Nanobody design against a vertebrate fibrinogen C-terminal domain-containing protein

Target sequence: MIDRPGETLAVVVALMKASTPQVFLRRQNGKLEFFRNWKSYTAGFGNMSDEFWLGLSNLQKITSLGHYELRVDLRDNGESAYAQYDKFTLAEPRTRYKVYLGAYSGTAGDSMSYHQGRPFSTYDNDNDIAVTNCALSYKGAFWYKNCHRVNLMGKYGDSSHSKGINWFHWKGHEHSIEFAEMKIRPANFNNLESRKK

Starting nanobody, with sequential numbering used along each chain: QVQLQESGGGLVQPGGSLRLSCIASGRTFELWIMGWFRQVPGKERTFVSGILLESGMAYYVNSVKGRFTISRDRAKNTVYLQMNSLKPEDTAVYYCAAVDSDTLKTYWGQGTQVTVSS

The two are predicted to dock like this:
Amino acid sequence: MIDRPGETLAVVVALMKASTPQVFLRRQNGKLEFFRNWKSYTAGFGNMSDEFWLGLSNLQKITSLGHYELRVDLRDNGESAYAQYDKFTLAEPRTRYKVYLGAYSGTAGDSMSYHQGRPFSTYDNDNDIAVTNCALSYKGAFWYKNCHRVNLMGKYGDSSHSKGINWFHWKGHEHSIEFAEMKIRPANFNNLESRKK
Amino acid sequence: QVQLQESGGGLVQPGGSLRLSCIASGRTFELWIMGWFRQVPGKERTFVSGILLESGMAYYVNSVKGRFTISRDRAKNTVYLQMNSLKPEDTAVYYCAAVDSDTLKTYWGQGTQVTVSS
Repeated sequence: MIDRPGETLAVVVALMKASTPQVFLRRQNGKLEFFRNWKSYTAGFGNMSDEFWLGLSNLQKITSLGHYELRVDLRDNGESAYAQYDKFTLAEPRTRYKVYLGAYSGTAGDSMSYHQGRPFSTYDNDNDIAVTNCALSYKGAFWYKNCHRVNLMGKYGDSSHSKGINWFHWKGHEHSIEFAEMKIRPANFNNLESRKK
Repeated sequence: QVQLQESGGGLVQPGGSLRLSCIASGRTFELWIMGWFRQVPGKERTFVSGILLESGMAYYVNSVKGRFTISRDRAKNTVYLQMNSLKPEDTAVYYCAAVDSDTLKTYWGQGTQVTVSS
């Protein structure tokens, strides 16, 4: 039986019970360790009802099946902010999952565009452009450059410079954000939402 | 080149249990996600449960949460659906589905009948 790409996407969405938007990272309480190796970040880890990372391999396959936007929601000390990018794609594994983003909108400030086109790094797979290993130095994982303006996989509650859960243009590098989610949604989400009526 | 074979369906009383199996054969080392759908005559096939094979992350439709458990045995290329506290509304043909990680093609089994009748 020959499948069309759109039909496979519908099956994947159903099998993951992916409501729109699909969360692929959540930080909220610090119970889960996020300083993990390449294999873990590729496969995913944690509990979807609490803290988790969906996995680079899974995220890349999903974004290859359709057109997605990125949404980031942040909460801290009673304040909320968000960032939105009207395109979100991960490149193939051989590129180490380079991230490609569309145009920014939101209230958190555009910290994510600093990371445009960067491959993903973990402490045991260093793909940044710094002289040091960013993932090892900051005990995290991300699409590091030299090193970051976003560090959502950083150490929960760590106020040390650049080691915490940071969104530079919102709270700087010396404040760890208490809640963060990264999500994807289909680019035509508003049209799909109105059809549900 | 993946073939899926479901088994374990049958007739049970309300409150009973069944365990469905889905065995994948062929080029199965490349499977990404597997799961279960069900279909009542005259209605569309609907999602029941899914599992990411590498991580083991599992997904459920709300109506089966707490009653059904999906699991996998990667060595046997098999996915199981343990169905407890069965209700008449669980009566359907249950289909196994799988998606290949390389080709992103979807494969379907032939289905197994589950009937929950007082």

All structures and outcomes here were computed, and none has been tested in the laboratory.

Step 1. Changing the binder's W to N at position 32, in CDR1, gave a far poorer predicted binder than the starting design. W32 had rested against target V12, N58, K61 and I62 and hydrogen-bonded to N58. With N32, no reliable binding arrangement emerged. Asparagine can form hydrogen bonds, but probably could not replace the ring's broad nonpolar surface.

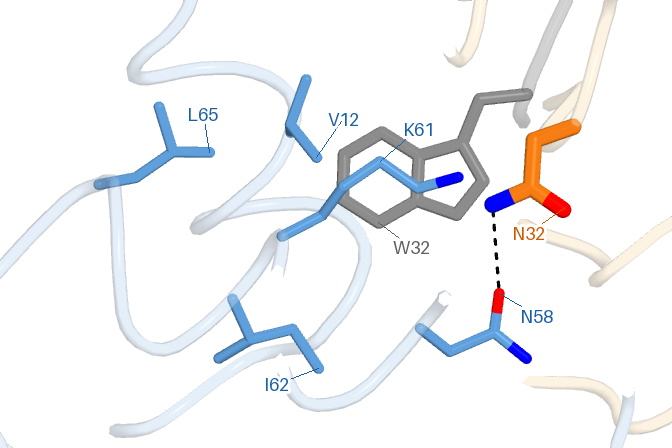
W to N at position 32 near target V12, N58, K61 and I62, with the old side chain gray, the new one orange and target residues blue. These views use one predicted model apiece and draw its polar contacts as dashes; the text goes by what most predictions agree on, which may be fewer bonds.

Step 2. W to R at position 32, with G to D at position 50 in CDR2, ranked far lower than the starting design. The complex could not be modelled with confidence. The mutations put charges where W32 had met a largely nonpolar patch and G50 had grazed target L15. Either could have been costly.

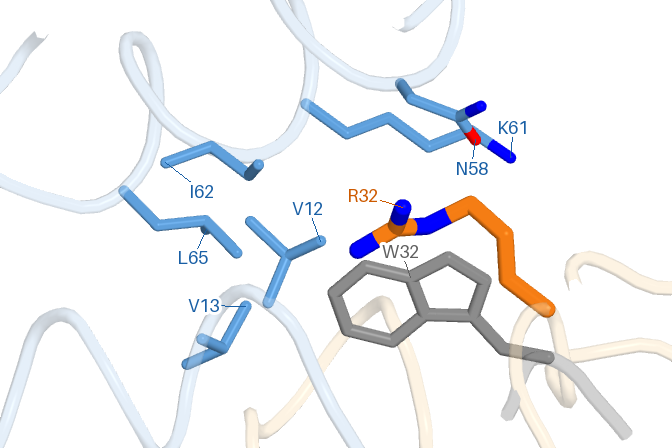
W to R at position 32, with target V12, N58, K61 and I62.

Step 3. E to I at position 54, in CDR2, left the prediction about level, and the starting design remained the running best. E54 had leaned on target A43, which I54 only brushed. Elsewhere, binder F47 reached target A18 and binder S101 hydrogen-bonded to target K61, while W32 lost its packing against N58. The negative charge at 54 appeared dispensable.

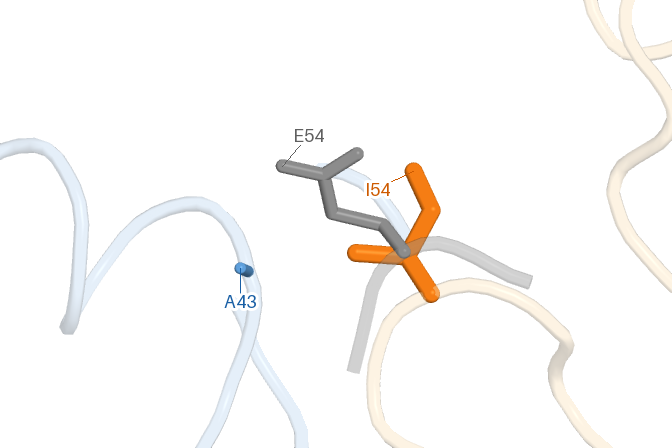
E to I at position 54, with target A43.

Step 4. The pairing of I to A at position 33, in CDR1, and T to Q at position 106, in CDR3, came out far behind in the prediction. Shortening I33 removed most of its contact with target L15. T106 had hydrogen-bonded to target D3 and T8, whereas Q106 bonded to the backbone of E7 and A10. Binder L104 also lost its backbone bond to T8. Reduced nonpolar contact and the rearranged bonds were both plausible causes.

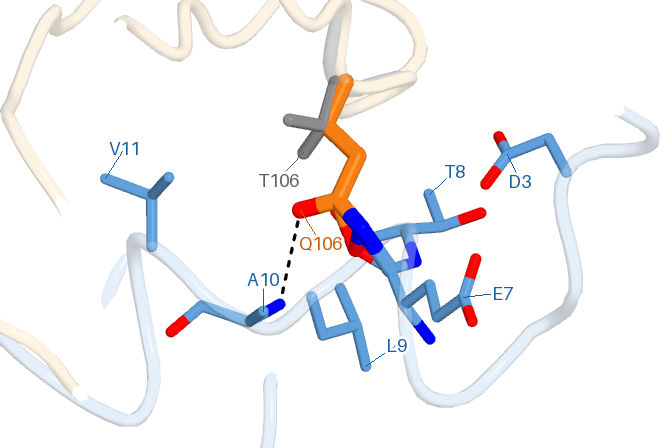
T to Q at position 106, with target D3, E7, T8 and A10.

Step 5. S to G at position 101 and T to S at position 106, both in CDR3, made a better predicted binder, which became the running best. Position 101 skimmed target K61 before and after. S106 kept a backbone hydrogen bond and packing with target D3 but gave up T8 and V11. Meanwhile, binder F47 gained target A18, and binder Y59 gained packing and a hydrogen bond with target Q22. The smaller residues may have let the nanobody settle differently, though neither could be credited alone.

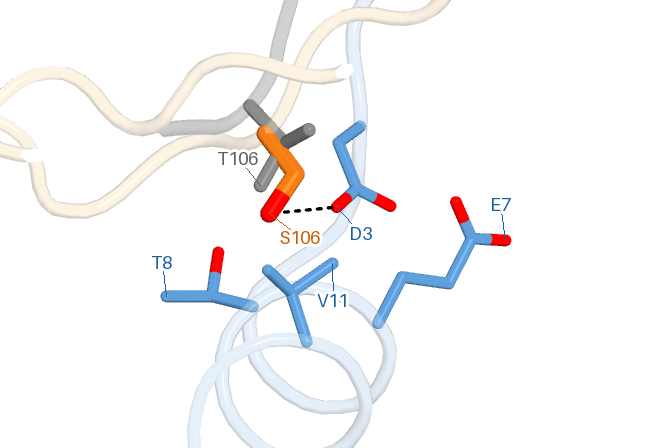
T to S at position 106, with target D3, E7, T8 and V11.

Step 6. In CDR2, L to N at position 52 plus E to R at position 54 was computed to be strongly unfavorable relative to the running best. L52 had lain against target N58, and E54 against A43. The variant had no dependable docked structure, leaving it unclear whether the added polarity or the reversed charge mattered more.

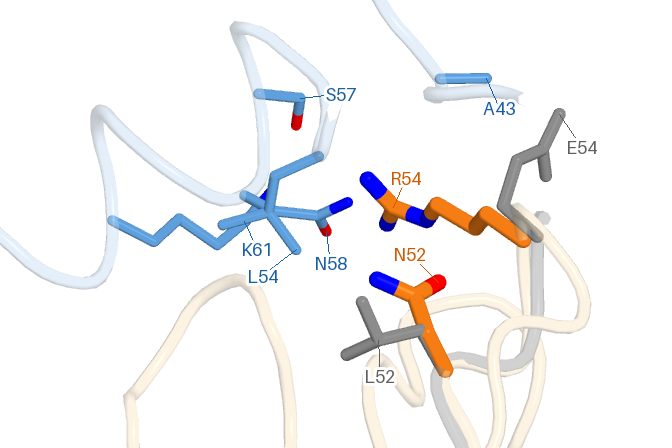
L to N at position 52 and E to R at position 54, overlaid on the earlier design's pose, with target A43 and N58.

Step 7. S to K at position 106 ranked lower than the running best. The lysine kept a backbone bond to target D3, contacted V11 and formed a salt bridge with E7. However, the nanobody shifted, separating its F47, M57 and Y59 from target A18, F52 and S19, respectively. The new charge pair apparently did not repay the packing lost elsewhere.

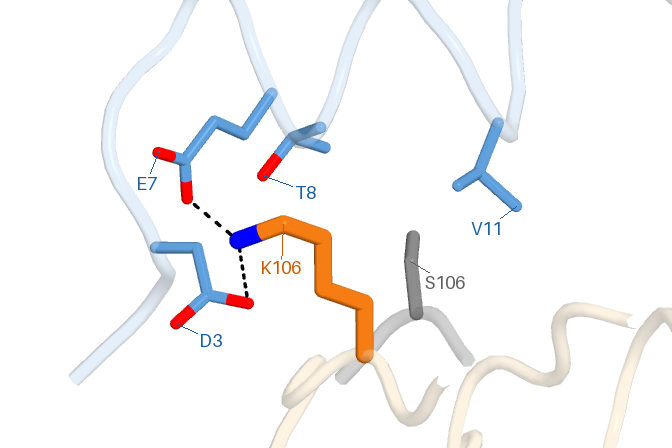
S to K at position 106, with target D3, E7 and V11.

Step 8. A much poorer predicted binder resulted from L to N at position 52 combined with M to I at position 57, in CDR2. Its placement on the target was uncertain. The flexible M57 had fitted among target G44, F45, M48, F52 and L54, where a shorter, branched isoleucine might fit badly. N52 was also present in step 6, making it a suspect, but it was never tried alone.

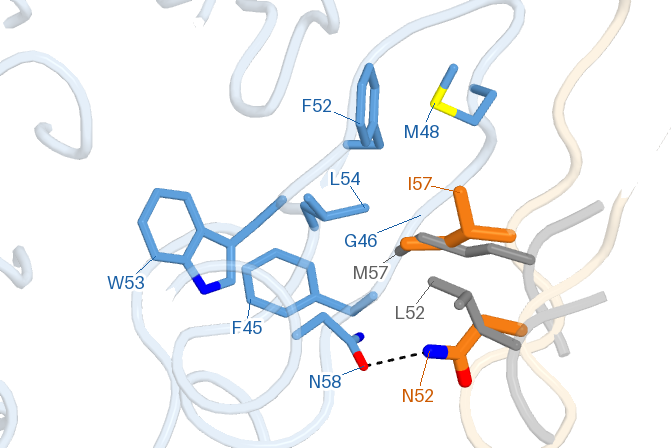
M to I at position 57 and L to N at position 52, with target F45, M48, F52, L54 and N58.

Step 9. With G to H at position 101 and Y to H at position 107, in CDR3, the design came out behind in the prediction. H101 turned a glancing contact with target K61 into packing and a hydrogen bond. H107, though, lost the tyrosine's contact with target I2. That loss, or reduced loop flexibility without glycine, may have outweighed the new bond.

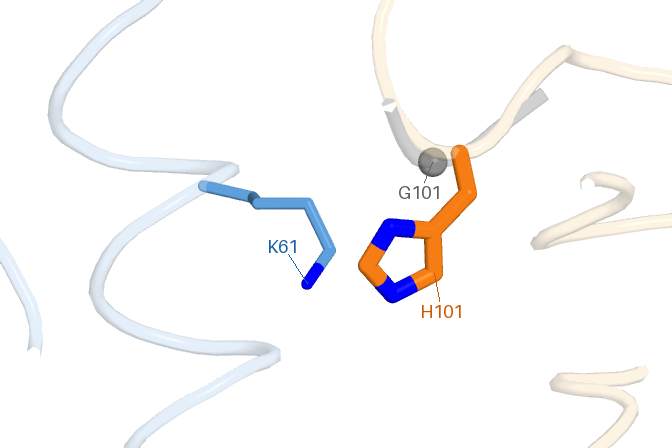
G to H at position 101, with target K61.

Step 10. L to I at position 52 together with S to E at position 106 ranked higher, and both mutations entered the running best. I52 met target N58 as leucine had. E106 left target D3 to lie against A10 and V11 and hydrogen-bond to their backbone. These residues sit near the start of a helix, where exposed backbone NH groups and the helix dipole suit a carboxylate. Such capping was a plausible source of the gain, although I52 may have contributed.

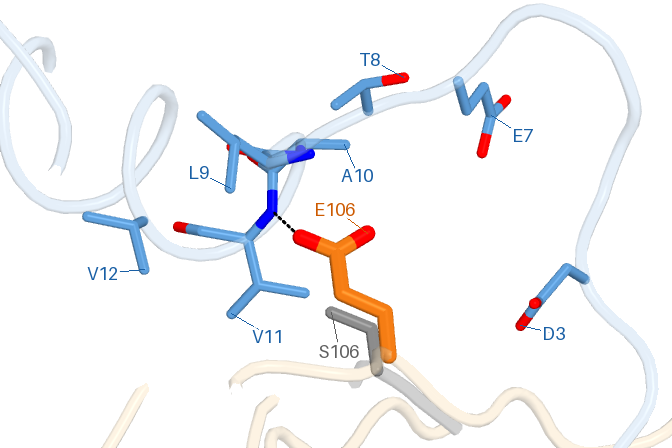
S to E at position 106, with target D3, A10 and V11.

Step 11. E to P at position 54 was computed to be unfavorable against the new running best. Proline kept no consistent contact with the target, where glutamate had touched A43. Since isoleucine had been tolerated with little A43 contact, proline's constraint on the CDR2 backbone was a likelier explanation than that loss alone.

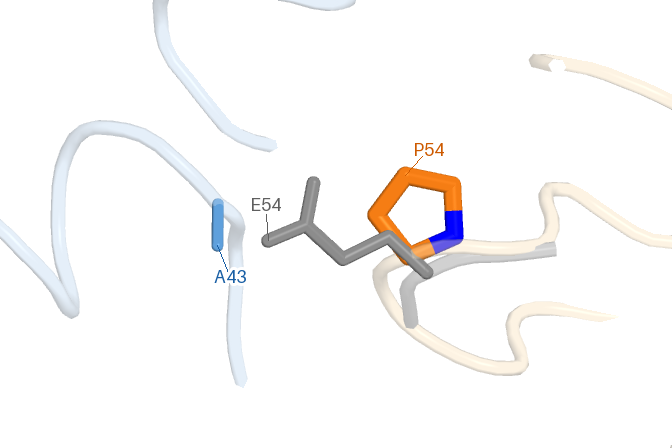
E to P at position 54, with target A43.

Step 12. Y to R at position 59, in CDR2, and V to E at position 99, in CDR3, together ranked far lower, without a trustworthy model of the complex. Y59 had spanned target L15, M16, S19, Q22 and M48, with a hydrogen bond to Q22, and V99 had contacted target V11. Both mutations brought charge to largely nonpolar contacts, probably at a cost in shedding water.

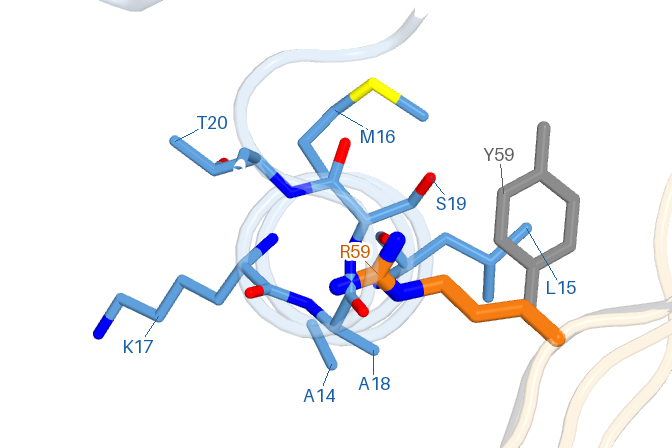
Y to R at position 59, overlaid on the earlier design's pose, with target L15, M16 and S19.

Step 13. I to L at position 33 made no appreciable difference to the prediction and was not kept. Both side chains rested on target L15, suggesting that nonpolar bulk mattered more here than the branching pattern.

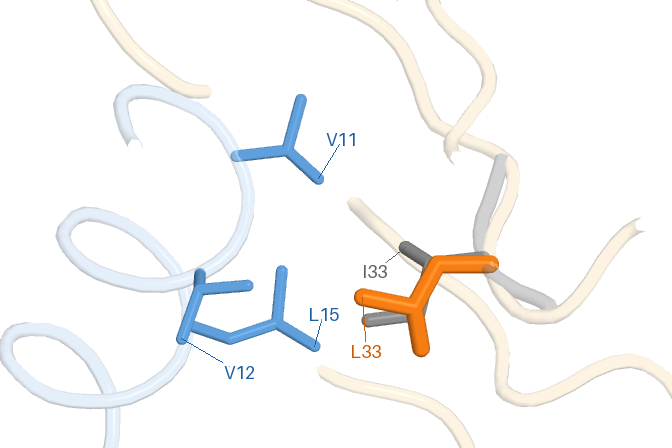
I to L at position 33, with target V11, V12 and L15.

Step 14. The design with W to I at position 32 and Y to H at position 59 fell far behind in the prediction and could not be placed reliably. Isoleucine, though nonpolar, lacked the ring that had covered target V12, K61, I62 and L65 and hydrogen-bonded to N58. Histidine was shorter and more polar than the tyrosine that had reached target Q22. Their separate effects were unresolved.

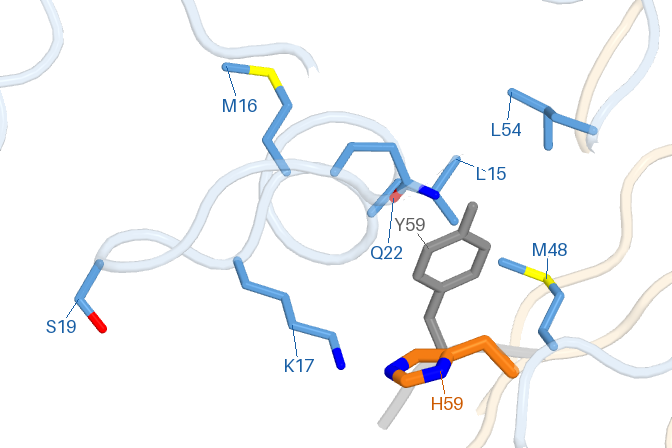
Y to H at position 59, with target L15, M16, S19, Q22 and M48.

Step 15. L to F at position 104, in CDR3, produced a better predicted binder and was carried into the running best. Leucine had contacted target L65, while phenylalanine covered both L65 and K61, a helical turn apart. The wider ring probably buried more nonpolar surface, including the hydrocarbon part of the lysine.

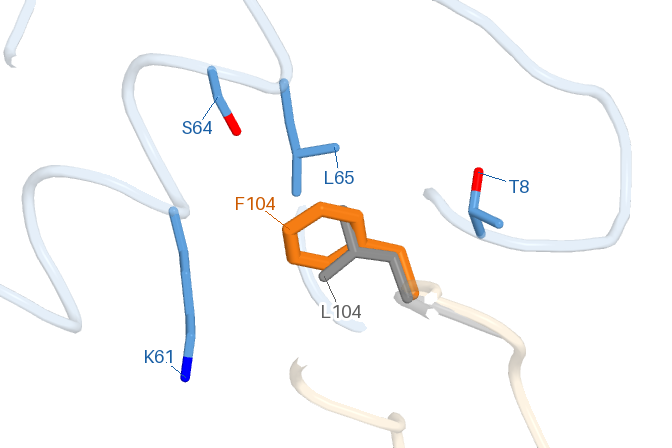
L to F at position 104, with target K61 and L65.

Step 16. E to D at position 54, alongside T to V at position 103 in CDR3, was computed to be highly unfavorable. The shorter D54 lost target A43, and position 103 had no lasting target contact in either form. Binder F47 lost target A18, and Y59 lost S19 and its bond to Q22. New contacts from binder I33, F37 and F47 to target M16, L15 and K17 evidently did not compensate. The local changes did not explain so large a drop.

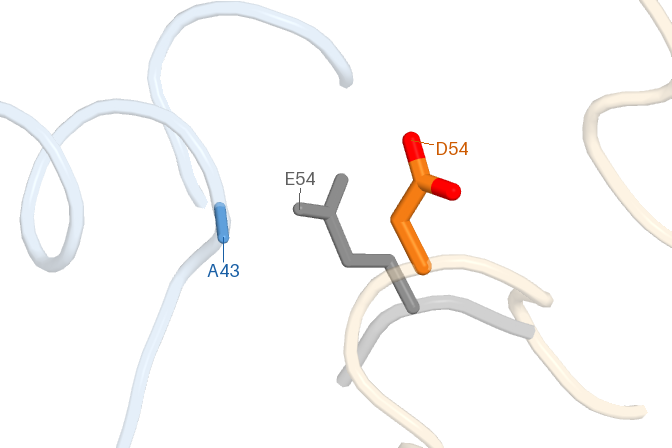
E to D at position 54, with target A43.

Step 17. T to P at position 103 with E to G at position 106 ranked far below the running best. E106 had nestled against target T8 through V11, bonding to the backbone of L9, A10 and V11, whereas glycine only grazed D3 and T8. The nanobody moved, and its W32 lost target V12. Removal of the helix cap could account for this, but P103, though it made no stable target contact, may also have distorted CDR3.

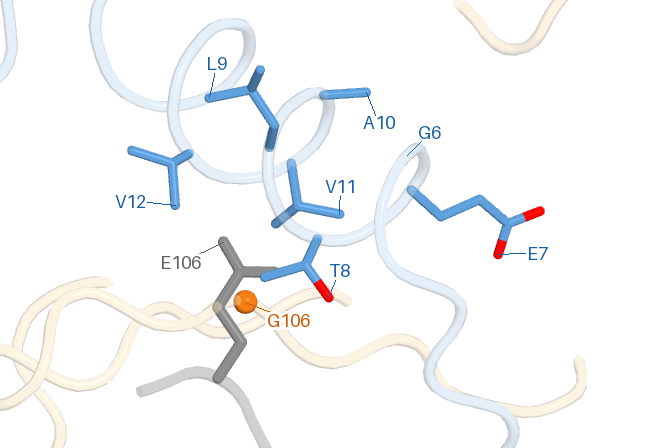
E to G at position 106, with target T8, L9, A10 and V11.

Step 18. F to L at position 104 and E to Q at position 106 gave a poorer predicted binder, so neither was kept. L104 touched target T8 and L65 but not K61. The neutral Q106 bonded to the backbone of target E7 and V11, giving up L9 and A10. This was consistent with a preference for a carboxylate, but undoing step 15 could by itself have explained the decline.

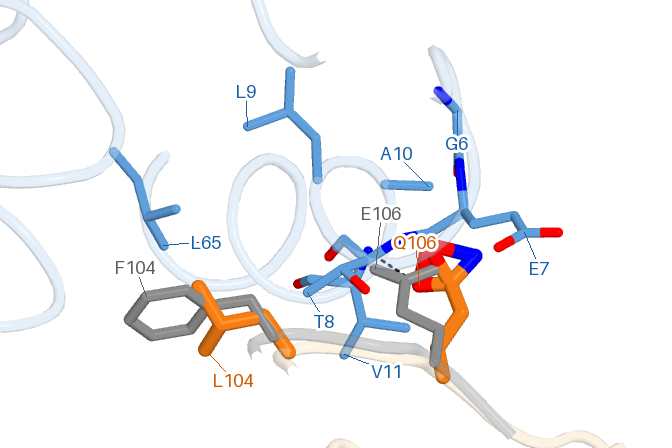
E to Q at position 106 and F to L at position 104, with target E7, T8, V11 and L65.

The best design overall came from step 15 and was a far better predicted binder than the start, with a confidently modelled interface. It carried L to I at position 52, S to G at position 101, L to F at position 104 and T to E, by way of S, at position 106.

Final sequence: QVQLQESGGGLVQPGGSLRLSCIASGRTFELWIMGWFRQVPGKERTFVSGIILESGMAYYVNSVKGRFTISRDRAKNTVYLQMNSLKPEDTAVYYCAAVDGDTFKEYWGQGTQVTVSS

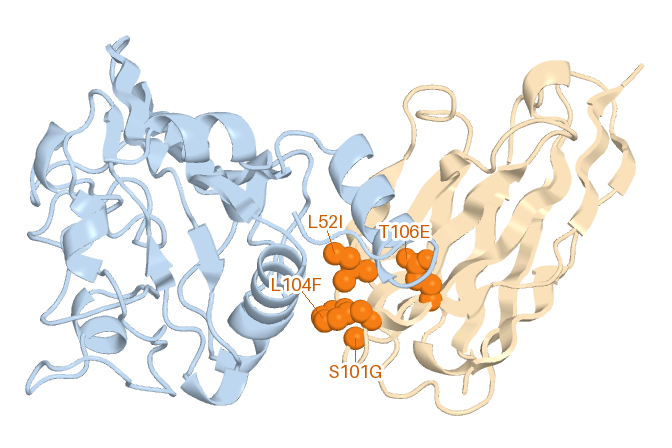
The whole final complex, with the target pale blue, the binder pale orange and side chains that differ from the start as orange spheres.

For this target, the predictions favored broad nonpolar coverage of its helices. On the binder, that meant tryptophan at 32 against target V12, K61 and I62, with a hydrogen bond to N58, and phenylalanine at 104 across target K61 and L65. Isoleucine or leucine served at 33 against target L15. Framework F37, F47 and W108, never varied, lay along target V11 to A18.

The other preferences rested on paired mutations and were less certain. The predictions favored glutamate at binder position 106 to cap the target helix at L9 to V11, a branched nonpolar residue at 52 by target N58, and methionine at 57 among target F45, M48, F52 and L54. They also favored tyrosine at 59 reaching target Q22, valine at 99 against target V11, and glycine at 101.

The predictions argued against replacing W32, placing proline at 54 or lysine at 106, and, more tentatively, adding charge or polarity at the nonpolar contacts. A new salt bridge or hydrogen bond did not ensure a predicted gain when packing was lost elsewhere.